Researcher: One residue stands out on this target, the bacterial DUF465 domain-containing protein: an aspartate on a helix, which several loops of the nanobody reach at once. Here are both sequences, each numbered sequentially along its chain.

Target: MYGGTRAPARPRAKQNKEVGMEPRDEELIESLLPHNPELKAAYEEHRRLDAEVDKLSSKPFLSPAEQIEKKNLQKRKLIEKDKIMRILAEHRRSQAAGERA

Starting nanobody: EVQLVESGGGLVQPGGSLRLSCAASGRTLGLGGIAWFRQAPGQEREFVAGINTYGGTKLYADSVRGRFTNSRDNSKNTLYLQMNSLRAEDTAVYYCAARGFLSSSDPDDPSSYSYWGQGTLVTVSS

This is the structural model for those sequences.
Amino acid sequence: MYGGTRAPARPRAKQNKEVGMEPRDEELIESLLPHNPELKAAYEEHRRLDAEVDKLSSKPFLSPAEQIEKKNLQKRKLIEKDKIMRILAEHRRSQAAGERA
Amino acid sequence: EVQLVESGGGLVQPGGSLRLSCAASGRTLGLGGIAWFRQAPGQEREFVAGINTYGGTKLYADSVRGRFTNSRDNSKNTLYLQMNSLRAEDTAVYYCAARGFLSSSDPDDPSSYSYWGQGTLVTVSS
Repeated sequence: MYGGTRAPARPRAKQNKEVGMEPRDEELIESLLPHNPELKAAYEEHRRLDAEVDKLSSKPFLSPAEQIEKKNLQKRKLIEKDKIMRILAEHRRSQAAGERA
Repeated sequence: EVQLVESGGGLVQPGGSLRLSCAASGRTLGLGGIAWFRQAPGQEREFVAGINTYGGTKLYADSVRGRFTNSRDNSKNTLYLQMNSLRAEDTAVYYCAARGFLSSSDPDDPSSYSYWGQGTLVTVSS
């Protein structure tokens, strides 16, 4: 509804609301990539899907079929993100279990 | 953390050109994209141009397509915005922004971007 007379909200310097993704998550992912083939596969597929979405987003107009394709690519990106987050959660549980003697 | 520093803003006449730079530093390996946004007084931030770090796909807002060209120097983690044929409506503070590789799939949505520079002012006036 409103366009632009409110004071602009600069994005917060800290990432207080990026869904499910914190800087520590990205750091952990980078450290685990050499050691976890399942993580590496999901990471690479997510990167590929992200680039495919951007290719469609780079067009000034999308056909109805392209609009559907973009939506499907976005869904597949979410699936890969969920796999990544599951792997991180499992790793964190393994670390916590190991620390409890 | 990622730090972004913009430069190259200034005063230019209509029809003129400027080149903006955005230097990214810190932990940049996890970035999915780097983009330019702009904000004029009384308006919301709007997407201008961006680059996906996987394969280098370039994106442009319709309002700047054909006039602005973005590019990236891979060796320096620097994004450039060449702005040609500038118009009064291009007057704004230009922000560099970066998003993590798992961020939202909407490259033109400011909420997809977690890291922001301080901005550089571009004024197009006769």

Which aspartate is it, and what lies around it?

Modeller: It is the target's Asp54. In the starting model, the binder's Asn52 (CDR2) hydrogen-bonds to it, Arg99 (CDR3) forms a salt bridge with it, and Thr57, Leu59 and Pro107 pack against it. Nearby, the target offers acidic Asp50 and basic Arg47 and Lys55. Further along, its Met21, Ile29, Tyr43, His46 and Ile84 line a largely greasy patch, where the binder's Phe101 and Leu102 sit. The structures and the binding outcomes alike are computer estimates based on predicted interfaces; none has been measured.

Researcher: The first step has two substitutions beside that aspartate: asparagine 52 to aspartate in CDR2 and arginine 99 to methionine in CDR3. What happens?

Modeller: The pair ranks far worse, so the starting design remains the current lead. Asn52 had hydrogen bonds to the target's Asp50 and Asp54, and Arg99 had salt bridges with both. With the pair in place, the model no longer settles on a reliable placement. A likely reason is charge: one substitution adds a negative group near two aspartates, and the other removes a positive one. The step cannot say which matters more.

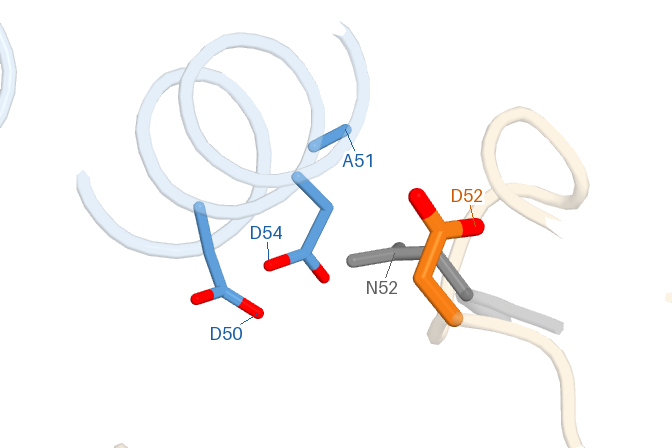
Asparagine 52 to aspartate, with the target's Asp50, Ala51 and Asp54; the old side chain is gray, the new one orange and the target blue. The close-ups each come from a single predicted structure, whose polar contacts are dashed; the text goes by what most predictions agree on, which may be fewer bonds.

Researcher: Next, leucine 59 to lysine, at the end of CDR2. Does a positive charge help near Asp54?

Modeller: It underperforms in silico, and the lead stays. Leu59 packed on the target's Asp54, Ser57 and Ser58; Lys59 only grazes Ser57 and forms no salt bridge. The pose shifts too, costing the binder's Arg65 its hydrogen bond to the backbone of Ser58 and Asp106 its bond to Gln74. Lost packing probably outweighs the added charge.

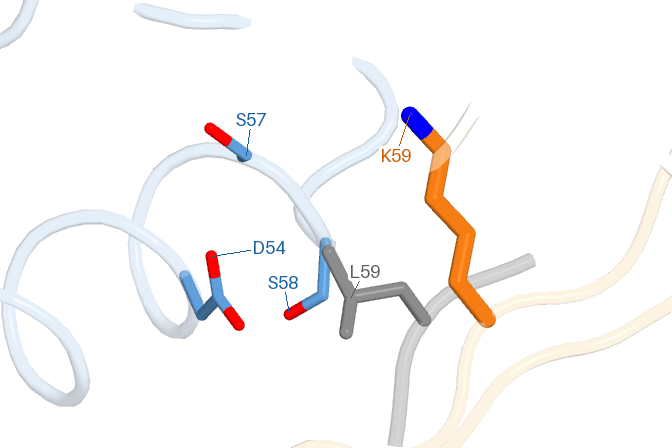
Leucine 59 to lysine, with the target's Asp54, Ser57 and Ser58.

Researcher: Then glycine 30 to leucine in CDR1, facing the target's Glu30.

Modeller: This one is predicted to boost binding, and it becomes the current lead. Gly30 offered only a backbone hydrogen bond to Glu30. Leu30 instead packs on the target's Glu26, Ile29 and Tyr43, while Asp106 loses its bond to Gln74 as the pose shifts. The gain plausibly comes from a greasy side chain covering a surface that glycine left bare.

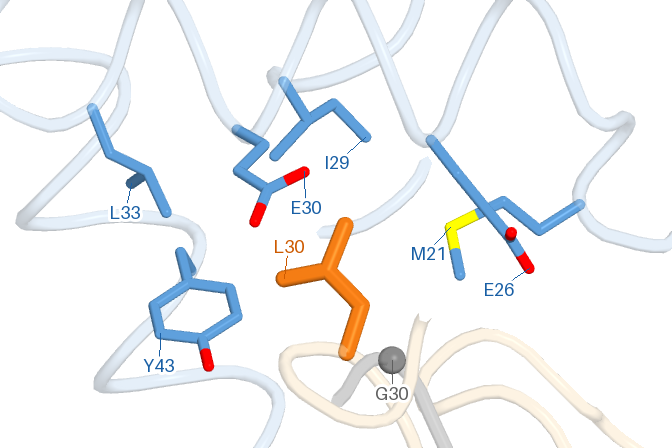
Glycine 30 to leucine, with the target's Met21, Glu26, Ile29, Glu30, Leu33 and Tyr43.

Researcher: On that lead, proline 107 to tyrosine in CDR3.

Modeller: Predicted binding improves again, so Tyr107 is carried forward. Pro107 was making only slight contact with the target's Asp54 and Ser57; Tyr107 packs on both and on Ser58. In exchange, Leu59 gives up its packing on the two serines. The larger aromatic ring probably covers this edge of the site better.

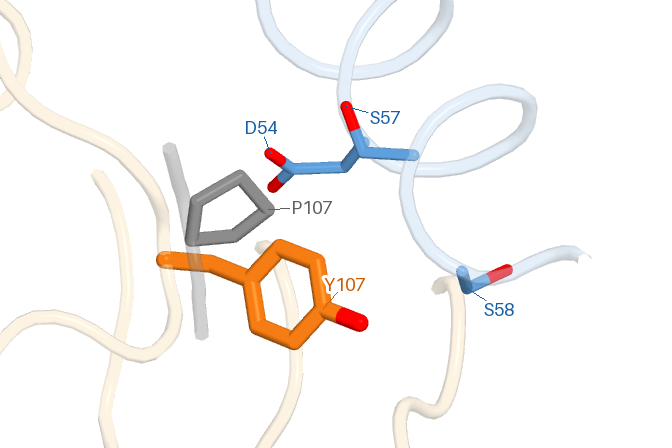
Proline 107 to tyrosine, with the target's Asp54, Ser57 and Ser58.

Researcher: With Tyr107 now next door, how does leucine 59 to lysine fare?

Modeller: Far worse than the current lead, which is unchanged. Leu59 packed on Asp54, whereas Lys59 touches Asp54, Ser57 and Ser58 only lightly, again without a salt bridge. The binder's Thr57 gains hydrogen bonds to Asp54, but Thr53 loses its own to Arg47. As before, a nearby opposite charge does not seem to make up for lost packing.

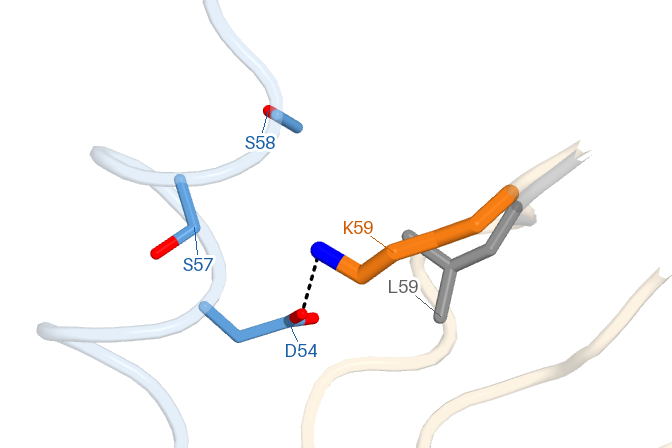
Leucine 59 to lysine, with the old binder laid onto the new pose, beside the target's Asp54, Ser57 and Ser58.

Researcher: Glycine 100 to serine, in CDR3?

Modeller: It ranks about level, and the lead stays. Gly100 has no steady contact with the target; Ser100 packs on Met21. A small polar side chain against a greasy methionine probably adds little.

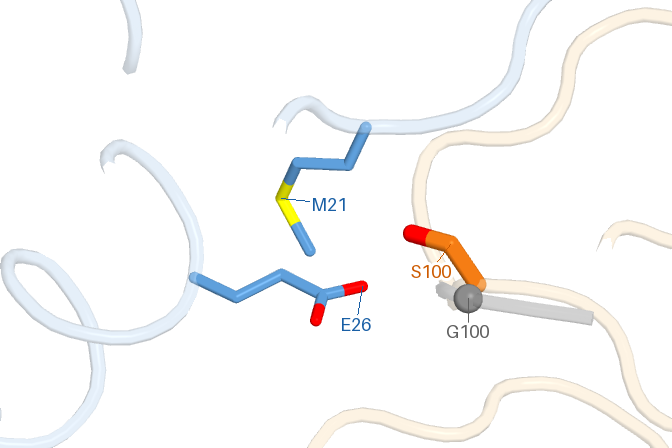
Glycine 100 to serine, with the target's Met21 and Glu26.

Researcher: What about tyrosine 54 to tryptophan, in CDR2?

Modeller: There is no real change in predicted binding, and Tyr54 stays. Tyr54 packs on the target's Arg47, Arg48 and Ala51; Trp54 keeps Arg47 and Ala51. The pose shifts, and Tyr107 loses its packing on Asp54 and Ser58 while Leu59 gains Ser58. Both side chains are large and aromatic, which may be why they rank alike.

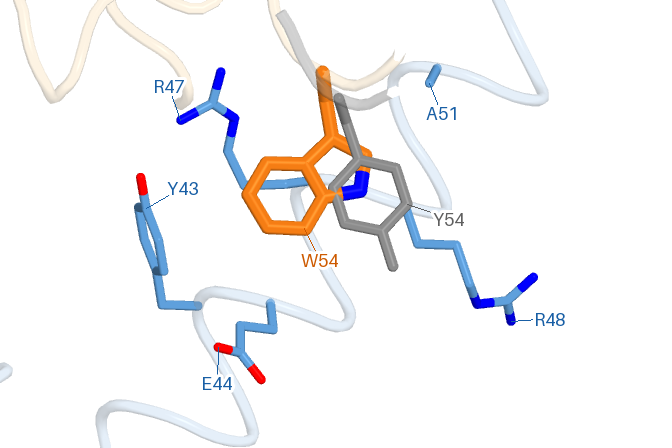
Tyrosine 54 to tryptophan, with the target's Tyr43, Glu44, Arg47, Arg48 and Ala51.

Researcher: Leucine 102 to aspartate puts a charge at the greasy end of CDR3. Where does it rank?

Modeller: About the same as the lead, which is kept. Leu102 packs on the target's Met21, His46, Lys81 and Ile84. Asp102 gives up His46 and Ile84 but forms a salt bridge with Lys81, and Asp106 gains one with Lys70. The new charge pairing may roughly pay for the lost packing.

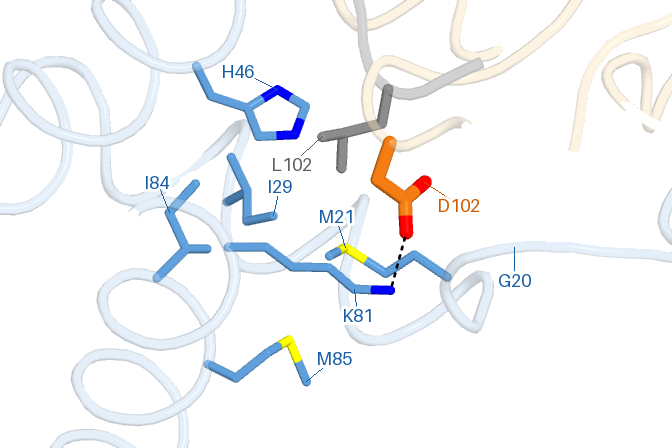
Leucine 102 to aspartate, with the target's Met21, Ile29, His46, Lys81 and Ile84 among the residues drawn.

Researcher: Its neighbour, then: phenylalanine 101 to tyrosine.

Modeller: That substitution is predicted to diminish binding, so Phe101 stays. Phe101 packs on the target's Met21, Ile29, Tyr43, His46, Arg47 and Ile84. Tyr101 loses Met21 and Ile29, though its backbone gains a hydrogen bond to His46. The added polar hydroxyl probably suits this greasy patch less well.

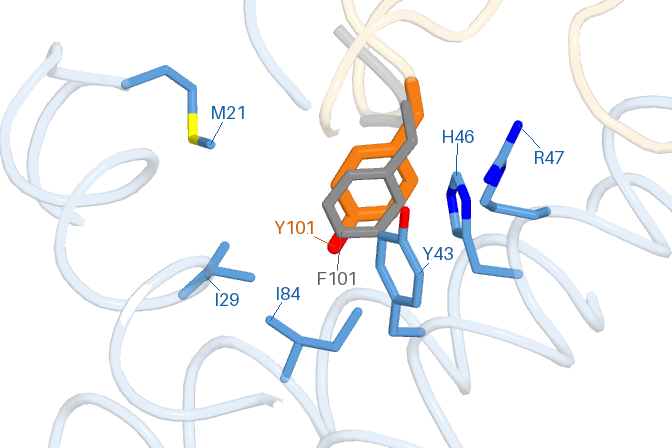
Phenylalanine 101 to tyrosine, with the target's Met21, Ile29, Tyr43, His46, Arg47 and Ile84.

Researcher: Back to Asp54. What does asparagine 52 to valine do by itself?

Modeller: It ranks far worse, and the lead holds. Val52 still packs on the target's Ala51 and Asp54, but the hydrogen bonds to Asp50 and Asp54 are gone. Thr53 also loses its bonds to Arg47. Valine's side chain cannot hydrogen-bond, which likely leaves the two aspartates poorly matched.

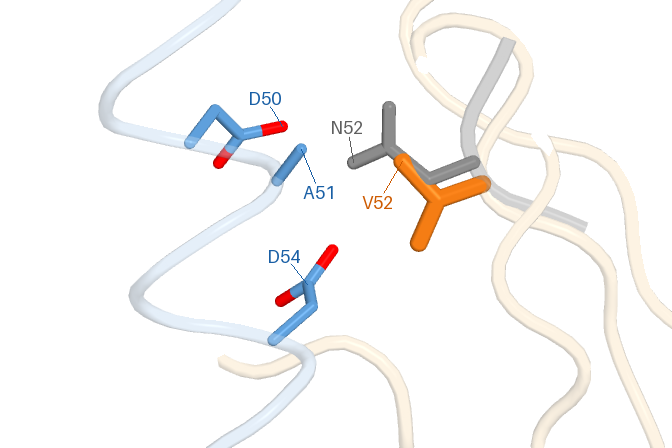
Asparagine 52 to valine, with the target's Asp50, Ala51 and Asp54.

Researcher: Now a double step in CDR3: phenylalanine 101 to leucine with leucine 102 to glutamine.

Modeller: The pair underperforms the current lead in silico and is not kept. Leu101 holds on to Met21, Tyr43 and His46 but loses Ile29, Arg47 and Ile84. Gln102 makes only faint contact with Met21 and His46, and the backbone bond to Lys81 disappears. Less greasy packing is the probable cause, though the blame cannot be divided between the two.

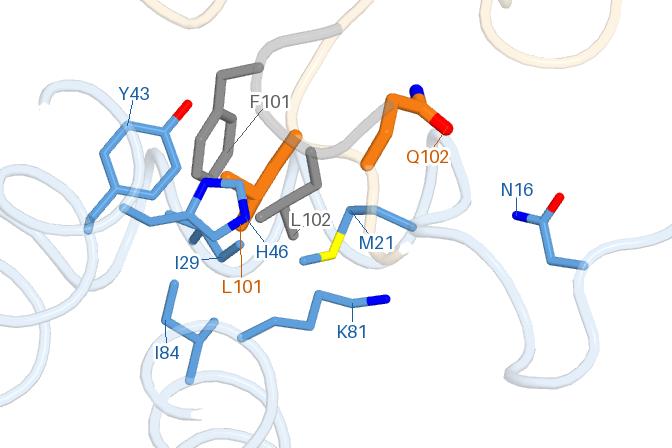
Phenylalanine 101 to leucine and leucine 102 to glutamine, with the target's Met21, Ile29, Tyr43, His46, Lys81 and Ile84 among the residues drawn.

Researcher: And two arginines together, glycine 32 to arginine in CDR1 and tyrosine 54 to arginine in CDR2?

Modeller: Together they rank far worse, leaving the lead as it was. Each finds a partner: Arg32 forms a salt bridge with the target's Asp50, and Arg54 with Glu44. But Arg32 also sits near Lys77 and Arg54 near Arg47, and Tyr54's packing on Arg47 and Arg48 is lost. Repulsion between like charges may contribute; the separate effects are unknown.

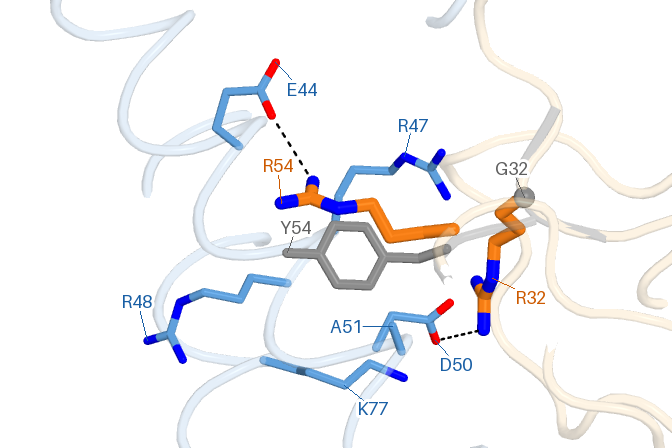
Glycine 32 to arginine and tyrosine 54 to arginine, with the old binder laid onto the new pose, beside the target's Glu44, Arg47, Arg48, Asp50, Ala51 and Lys77.

Researcher: Another pair: glycine 33 to asparagine in CDR1 and glycine 55 to aspartate in CDR2.

Modeller: The pair outperforms the lead in silico and replaces it. Neither glycine had steady contact with the target. Asn33 now hydrogen-bonds to Asp54, and Asp55 forms a salt bridge with Lys55, despite lying near Glu52. Asp106 gains a salt bridge with Lys70 and a hydrogen bond to Ser57, while Arg99 loses its salt bridges with Asp50 and Asp54. New polar pairings probably help, but the gain belongs to the pair.

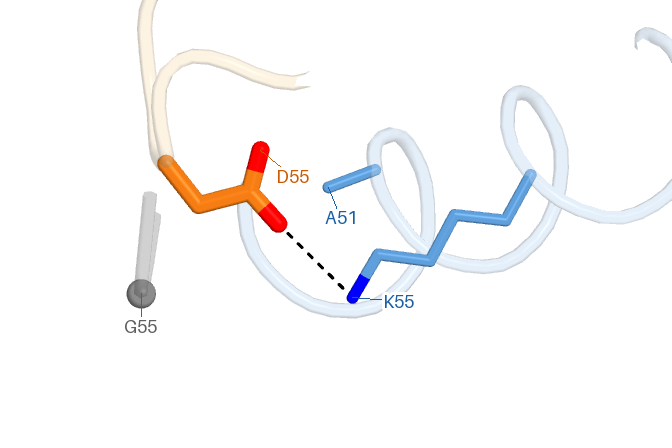
Glycine 55 to aspartate, with the target's Ala51 and Lys55.

Researcher: Does glycine 100 to serine behave differently on this new lead?

Modeller: No, it again ranks about the same, and Gly100 stays. Ser100 only skims the target's Met21 and Glu26, too little contact to expect much effect.

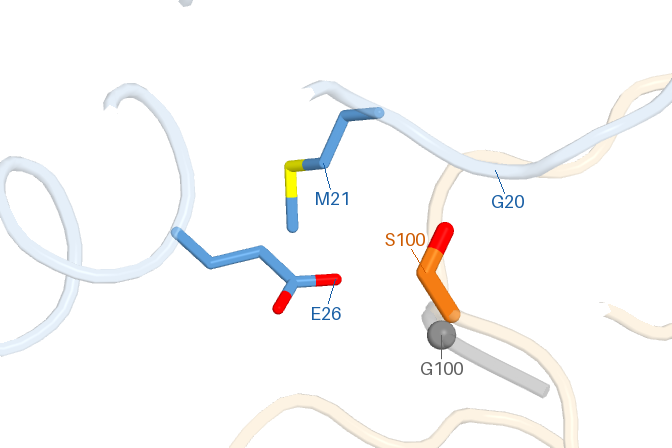
Glycine 100 to serine, with the target's Gly20, Met21 and Glu26.

Researcher: Leucine 31 to isoleucine, in CDR1?

Modeller: Predicted binding is essentially unchanged, and the lead stays. Both side chains lie at the fringe, lightly touching the target's Arg47. They are also alike in size and greasiness, which fits the result.

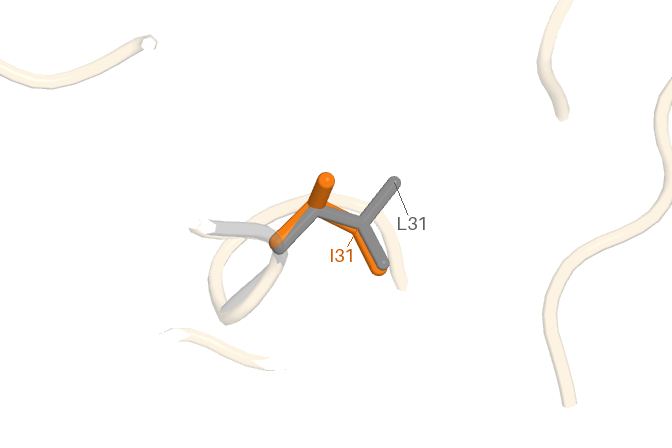
Leucine 31 to isoleucine, with no target residue close enough to be drawn.

Researcher: Serine 114 to alanine, late in CDR3?

Modeller: It comes out level with the lead, which is retained. Neither side chain has steady contact with the target. The shifted pose drops Arg27's salt bridge with Glu27, yet the ranking hardly moves; the contacts do not explain why.

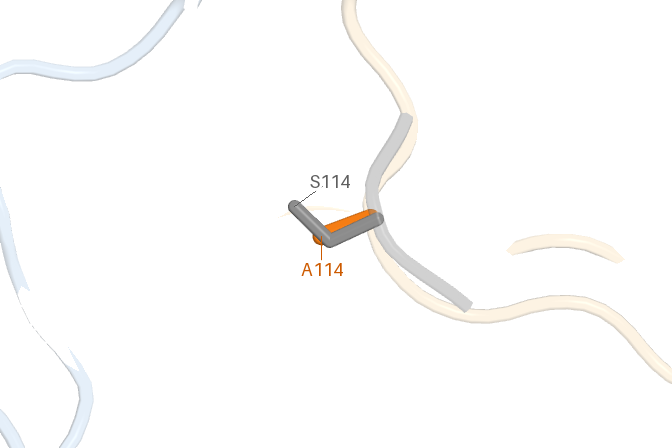
Serine 114 to alanine, with no target residue close enough to be drawn.

Researcher: Finally, leucine 30 to arginine, close to the target's Glu26, Glu27 and Glu30.

Modeller: It ranks worse, so Leu30 remains. Leu30 packs on Glu26, Ile29 and Tyr43; Arg30 packs only on Glu30, with no salt bridge. Arg99 regains its salt bridges with Asp50 and Asp54, but Phe101 loses Arg47 and Ile84. Greasy packing again appears to be worth more than the added charge.

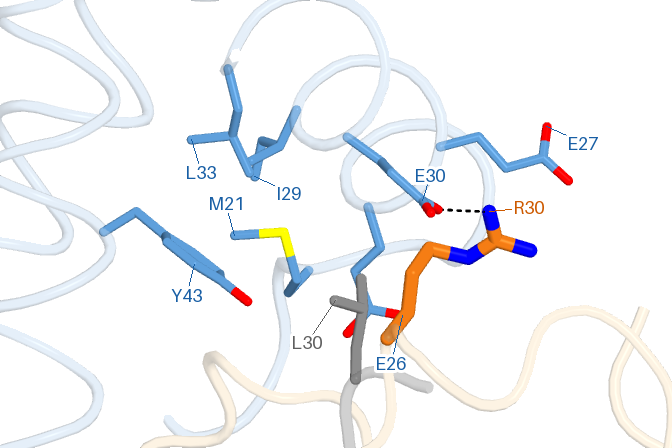
Leucine 30 to arginine, with the target's Met21, Glu26, Glu27, Ile29, Glu30, Leu33 and Tyr43.

Researcher: Which design is best overall, then?

Modeller: The lead carrying Leu30, Asn33, Asp55 and Tyr107, which ranks far better than the starting design.

Final nanobody: EVQLVESGGGLVQPGGSLRLSCAASGRTLLLGNIAWFRQAPGQEREFVAGINTYDGTKLYADSVRGRFTNSRDNSKNTLYLQMNSLRAEDTAVYYCAARGFLSSSDYDDPSSYSYWGQGTLVTVSS

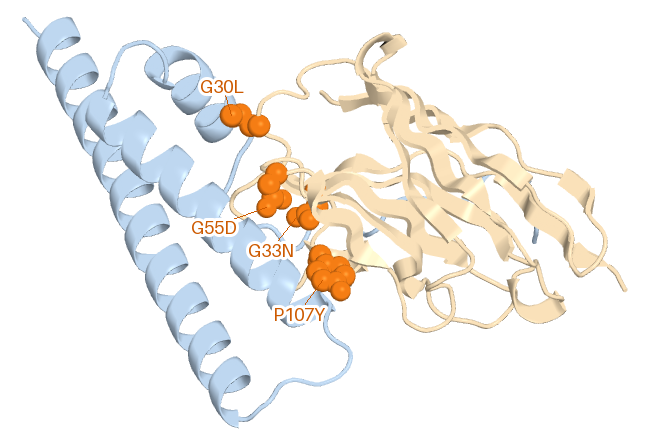
The whole final complex, target pale blue and binder pale orange, with the side chains that differ from the start as orange spheres.

Researcher: So what does this target want from a binder?

Modeller: The predictions favor greasy side chains at 30 and 101: leucine at 30, over glycine or arginine, and phenylalanine at 101, over tyrosine. Position 102 accepts leucine, or aspartate paired with the target's Lys81.

Around Asp54, they favor asparagine at 52 for its hydrogen bonds, leucine at 59 and a broad aromatic at 107. Position 54 suits tyrosine or tryptophan. Asparagine 33 and aspartate 55 look useful together, but their separate worth is untested. Arg99's salt bridges seem dispensable, since the best design lacks them.

What to avoid is trading packing for charge merely because an opposite charge is near: lysine at 59 and arginine at 30 both rank worse. Losing the hydrogen bonds of Asn52 also looks costly. Substitutions at 31, 100 and 114 barely change the ranking, so those positions offer little leverage.